Student: The target is an RNA-binding protein from Eubacteriales, possibly one domain of it: MCESNAYLKDGDNEVMLMESVDTIEPYENGLKLMDSFGKQMFIKAKIKNMTLLNHRIILEKLPLDNL

The starting minibinder is: SVKISPAYLRRKMRILYPVAHYQVVGRPAEEVPVEDLSEEDIEGIARVLYNLFVSDPEEGIEMSFEEFLAEHRRFLAQ

Predicted structure:
Amino acid sequence: MCESNAYLKDGDNEVMLMESVDTIEPYENGLKLMDSFGKQMFIKAKIKNMTLLNHRIILEKLPLDNL
Amino acid sequence: SVKISPAYLRRKMRILYPVAHYQVVGRPAEEVPVEDLSEEDIEGIARVLYNLFVSDPEEGIEMSFEEFLAEHRRFLAQ
Repeated sequence: MCESNAYLKDGDNEVMLMESVDTIEPYENGLKLMDSFGKQMFIKAKIKNMTLLNHRIILEKLPLDNL
Repeated sequence: SVKISPAYLRRKMRILYPVAHYQVVGRPAEEVPVEDLSEEDIEGIARVLYNLFVSDPEEGIEMSFEEFLAEHRRFLAQ
């Protein structure tokens, strides 16, 4: 299965936010993610990278959220 | 670095395209037909996407930007 899963990276920790991501869109001052089943979530983050071997999309918090 | 099939790469481009498009063009992708994109925009979007795929030193793709841009153009033609 070649699905992509989204993780939020905070320092050395990664937390899975959503499995089987279908789309990621800019939404207000963050991102709106939607999985293959239509489930949505919003997060104030930016995309750091995509690791293709592990099928991971790595997000990190926007600098303003660190205040 | 990672070798991947062109079709797999283009599927991953689809997931990330709206963010890369907005970052370069400043407008939502659904508001700008592909045929209205300038060559500068096409290359800029490709550069943003490329950096997302190659920025991981262990799992980045093994592909030149020129090769990546060619696949990006094929993605846009779909």

Tutor: All structures and outcomes here are computed predictions, unchecked by experiment.

Student: Is the first trial, P18V+E59S, a gain or a loss for binding?

Tutor: A predicted loss. V18 lies against target E25 just as proline does. In the binder's loop, however, E59 rests on target T51 and L53, while the shorter serine only grazes target L52 and L53. Lost reach may be the cost. The starting design remains the template.

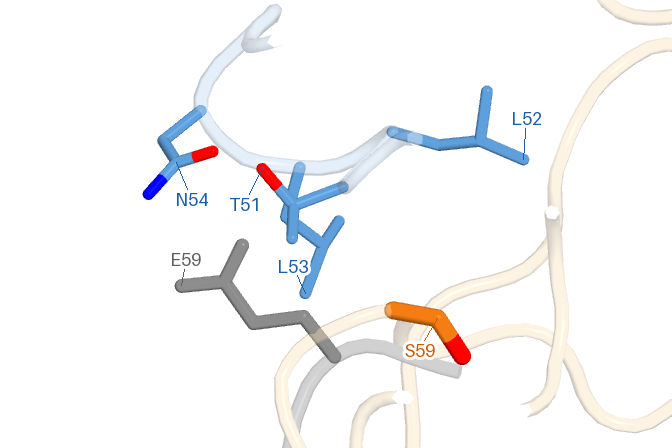
E59S near target T51, L52 and L53, with the old side chain gray, the new one orange and target residues blue. Here and below, any dashes link polar atoms that lie close in one sampled model; the discussion ignores those that don't recur across predictions.

Student: Does I4L+D56P make the binder less effective?

Tutor: No, about equally effective in the prediction, so the template stays. Either greasy side chain at loop position 4 covers target L52. P56 only brushes target T51, and binder E59 loses target L53, apparently at little cost.

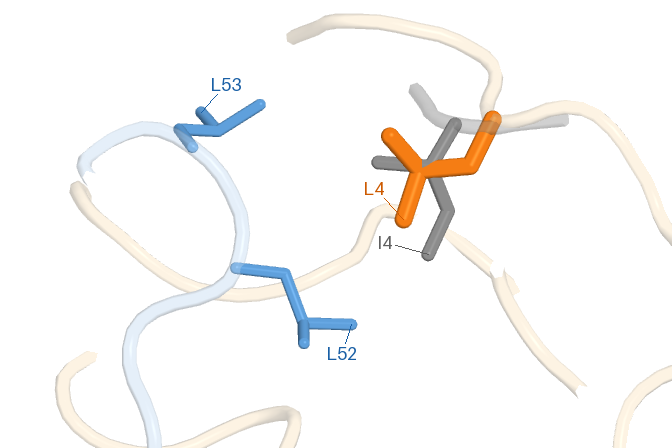
I4L beside target L52 and L53.

Student: Would Y8T+I15A compromise the hold on the target?

Tutor: Yes, severely, with no reliable binding pose predicted. In the template's first helix, Y8 hydrogen-bonds to target H55 and the L52 backbone, while I15 sits against target D22 and I24. Shrinking both probably removes too much contact surface, though their shares cannot be separated.

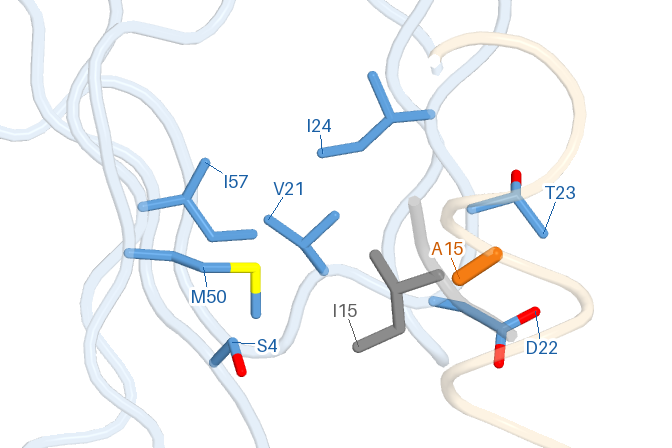
I15A among target D22, I24 and M50.

Student: After L52A+D56N, does the binder bind more or less avidly?

Tutor: Less avidly, the prediction suggests. Binder L52, in the second helix, touches target I47 and forms a backbone hydrogen bond with target M50. Alanine keeps the bond but loses the hydrophobic contact, a plausible cause since N56 still meets target T51. Binder I15 also loses target D22.

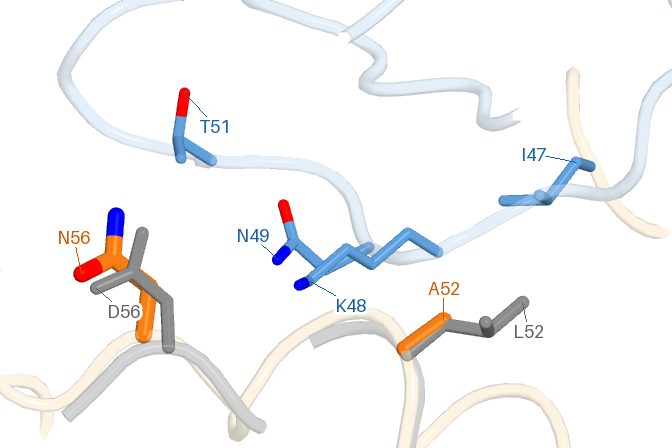
L52A+D56N near target I47 and T51.

Student: Is it true, as my colleague thinks, that V19Y+I61L binds more poorly than the template?

Tutor: Yes, the prediction agrees. V19 nestles among target I24, E25, L31 and I47. Tyrosine gains target P26 and a backbone bond to I24, but both it and binder I15 stop packing against I24. The ring may be too bulky here. Loop position 61 keeps touching target L52.

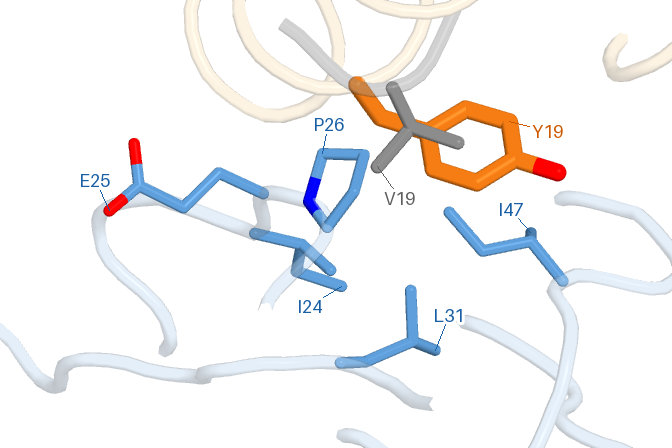
V19Y among target I24, P26, L31 and I47.

Student: Describe the binding consequence of Y8I+Y22S.

Tutor: Improvement, as predicted, and this becomes the template. I8 keeps only target C2, giving up tyrosine's hydrogen bonds, and S22 scarcely reaches target P26. Those losses do not explain a gain. Neighbors may compensate: binder K12 trades its bond to target C2 for one to H55, and binder V19 picks up target P26.

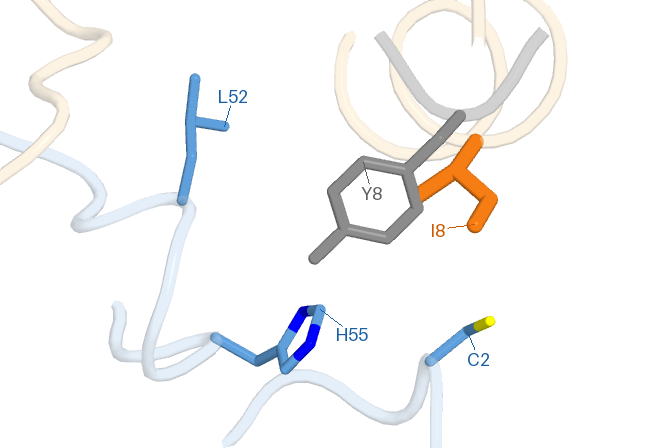
Y8I beside target C2, L52 and H55.

Student: Is I15V+S22Q a gain or a loss?

Tutor: Seemingly neither; a predicted wash, and the template stays. Valine, branched and hydrophobic like isoleucine, keeps the contacts along target D22 to I24, including the backbone bond, and adds target M50. Q22 regains target P26 without evident benefit.

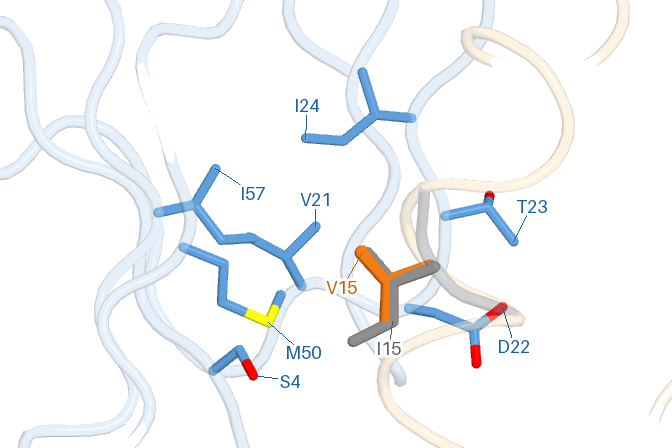
I15V among target D22, T23, I24 and M50.

Student: Does K12R+L16F render the binder less effective?

Tutor: Yes, far less, by prediction. R12 loses lysine's hydrogen bond to target S4 and bonds to the backbone of target T51 and L52. F16 reaches beyond target M50 to I24, I47 and I57. Meanwhile, binder I15 loses target D22 and T23, and binder L52 loses target I47, so the larger side chains may be displacing their neighbors.

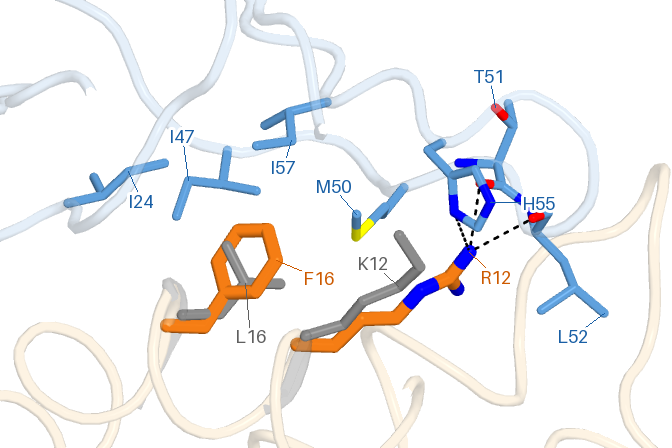
K12R+L16F near target I24, M50, L52 and H55.

Student: Would R14K+I15F+D56T likely loosen the hold?

Tutor: Yes, the modelled hold weakens greatly, and the pose shifts. R14 forms a salt bridge and a hydrogen bond with target D22; lysine, despite its matching charge, finds no lasting contact. F15 touches more residues but loses the backbone bond to target I24, perhaps wedging the helix away from that strand. Position 56 makes little contact either way.

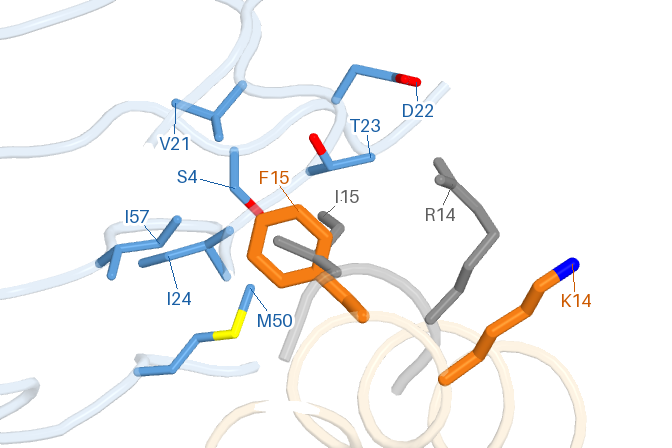
R14K+I15F near target D22, T23 and I24.

Student: After S22I+F53M, is binding more or less avid?

Tutor: Apparently neither; predicted binding is about unchanged, so the template stays. I22 meets target P26. In the second helix, M53 keeps phenylalanine's contact with target L52 but loses M50, while binder E59 gains hydrogen bonds to the backbone of target L52 and L53. These changes may offset one another.

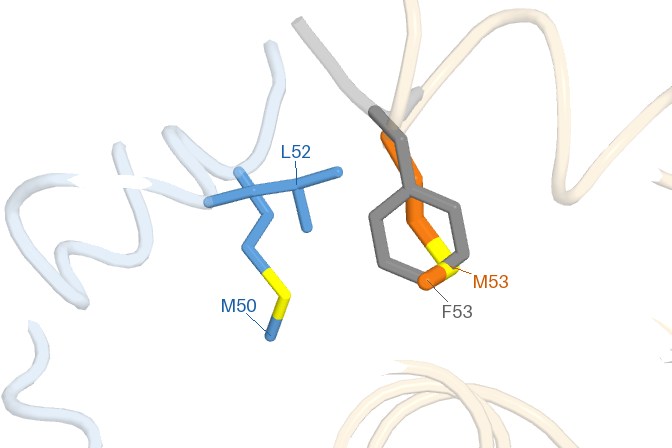
F53M beside target M50 and L52.

Student: Is it true, as my colleague thinks, that I15T+L16Y+L52R binds more poorly?

Tutor: Yes, far more poorly in the prediction, which finds no dependable pose. The original side chains cover a hydrophobic patch including target I24, M50 and I47. Burying hydroxyls and a charge there is probably costly, though no single mutation can be blamed.

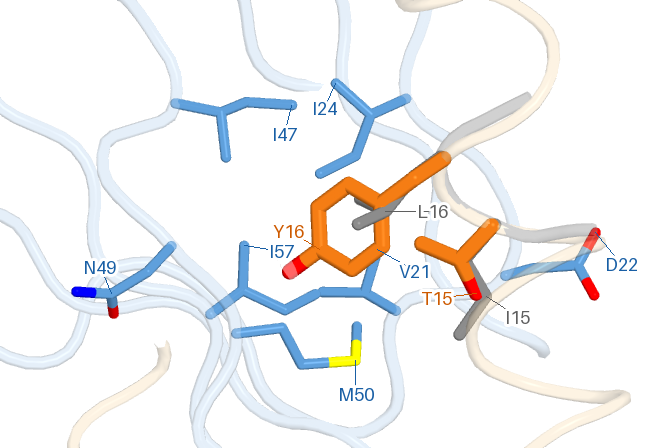
I15T+L16Y overlaid on the template's pose, near target I24, I47 and M50.

Student: What does I8Y+F53M+S55V do for binding?

Tutor: Improvement, by prediction, making this the new template. The restored Y8 again hydrogen-bonds to target H55 and the L52 backbone, and binder K12 returns from target H55 to C2. M53 lies against target M50 and L52, while V55 has no stable contact. Binder I15 gains target M50, and binder P57 gains target N49. Tyrosine's bonds may help, but removing them also accompanies an earlier gain, so the credit belongs to the combination.

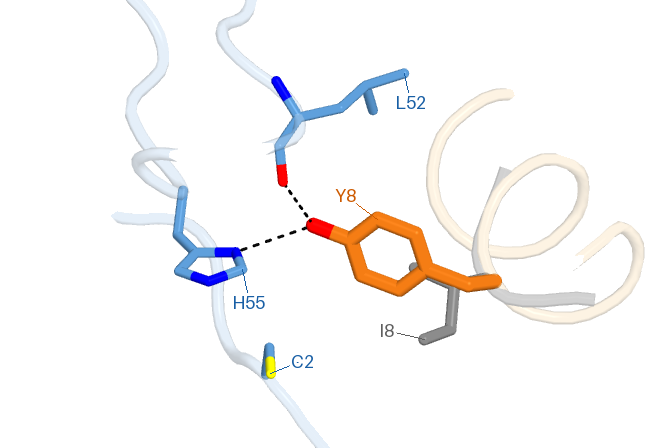
I8Y beside target C2, L52 and H55.

Student: Would you call Y8I+K12R+I15V a gain or a loss?

Tutor: A large predicted loss. I8 gives up tyrosine's bonds, R12 adds one to target H55, and V15 loses target T23. Binder R14 also loses its bond to the target D22 backbone. Y8I and I15V are each tolerated in other company, whereas both variants with K12R fare badly, so arginine is the likeliest suspect.

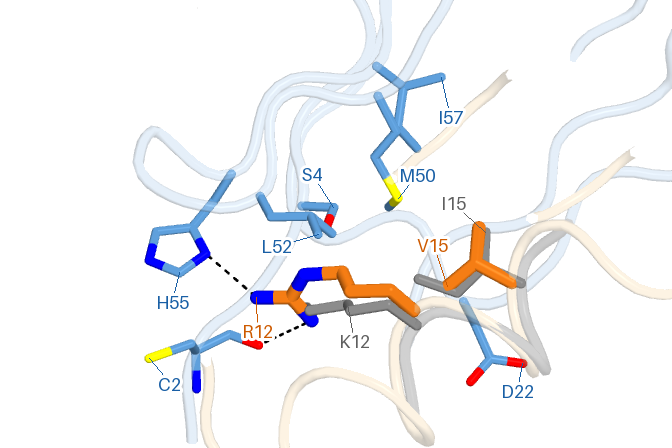
K12R+I15V near target S4, D22, M50 and H55.

Student: Does L9M+I15N make the binder less effective?

Tutor: Yes, much less, with no trustworthy pose predicted. L9 only skims target L52, but I15 is embedded among target D22, T23, I24 and M50. A polar amide probably suits that largely greasy site poorly.

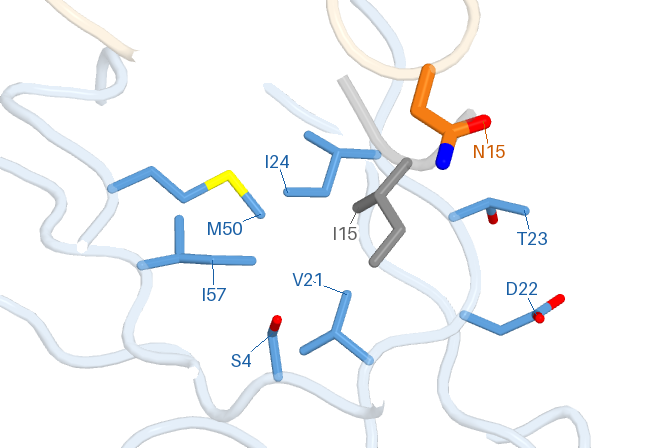
I15N among target D22, T23, I24 and M50.

Student: Would S22Y+L52W compromise the hold?

Tutor: Unlikely; the computed hold stays about the same, and neither mutation is kept. Tryptophan preserves both the contact with target I47 and the backbone bond to target M50, suggesting room for a large hydrophobic residue. Y22 meets target P26, while binder V19 exchanges that contact for target L31.

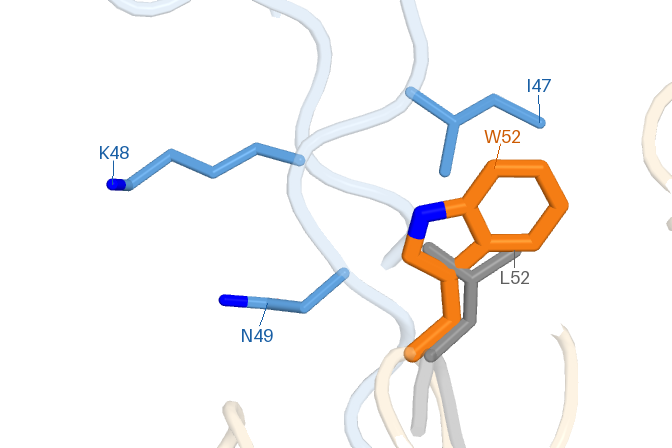
L52W beside target I47, K48 and N49.

Student: After M53I+E59H, does it bind more or less avidly?

Tutor: Far less avidly, it seems, as no convincing pose is predicted. In the template, M53 covers target M50 and L52, and E59 hydrogen-bonds to the backbone of target L52, L53 and N54. Histidine probably cannot reproduce the carboxylate's network, and branched isoleucine may fit worse than flexible methionine.

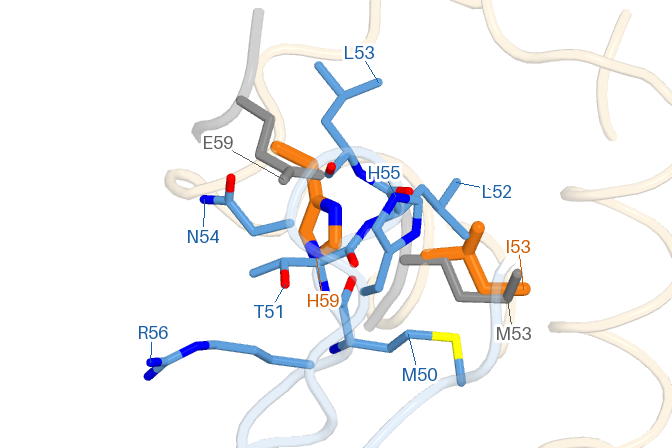
M53I+E59H overlaid on the template's pose, near target M50, L52, L53 and N54.

Student: My colleague thinks R11P+K12E+R14K binds more poorly than the template. Is that so?

Tutor: Yes, predicted binding is much poorer, with no settled pose. R11 rests on target M1, K12 bonds to target C2 and S4, and R14 pairs with target D22. Proline may disrupt the helix, glutamate reverses a charge, and lysine may again miss the salt bridge. Any of these could contribute.

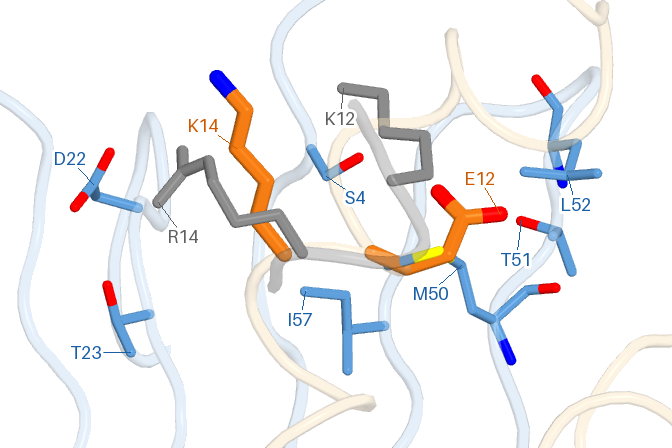
K12E+R14K overlaid on the template's pose, near target S4, D22 and M50.

Student: Which design is best overall?

Tutor: The template carrying Y22S+F53M+S55V, predicted to bind far better than the start, with a confidently modelled interface: SVKISPAYLRRKMRILYPVAHSQVVGRPAEEVPVEDLSEEDIEGIARVLYNLMVVDPEEGIEMSFEEFLAEHRRFLAQ

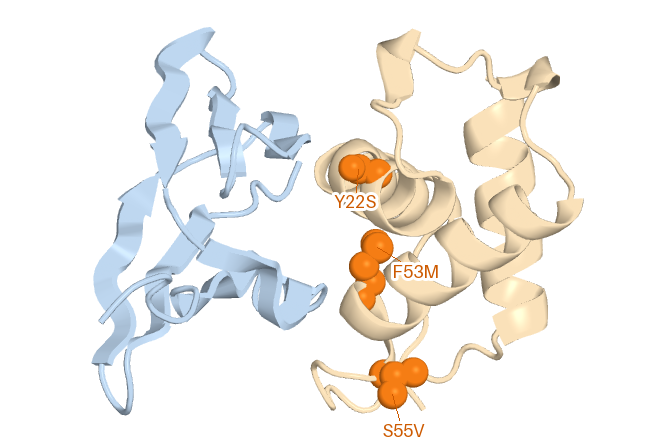
The final complex, with the target pale blue, the binder pale orange and side chains that differ from the start as orange spheres.

Student: What does this target want from a binder?

Tutor: The predictions favor a hydrophobic center over target I24, I47 and M50: isoleucine or valine at binder position 15, with L16 and V19 alongside. The second helix adds leucine or tryptophan at 52 and methionine or phenylalanine at 53, while binder I4 and I61 cover target L52. Binder positions 15 and 52 also make backbone bonds to the target's strands.

Around that center, they favor specific polar partners: R14 for target D22, K12 for target C2 and S4, E59 for the backbone of target L52 to N54 and, in the final context, Y8 for target H55. Binder position 22 appears permissive.

They disfavor polar or tiny residues in the center, aromatic rings at 15, 16 or 19, and replacing K12, R14 or E59, even where the swap keeps a positive charge. Because the mutations always come in groups, each preference is an inference.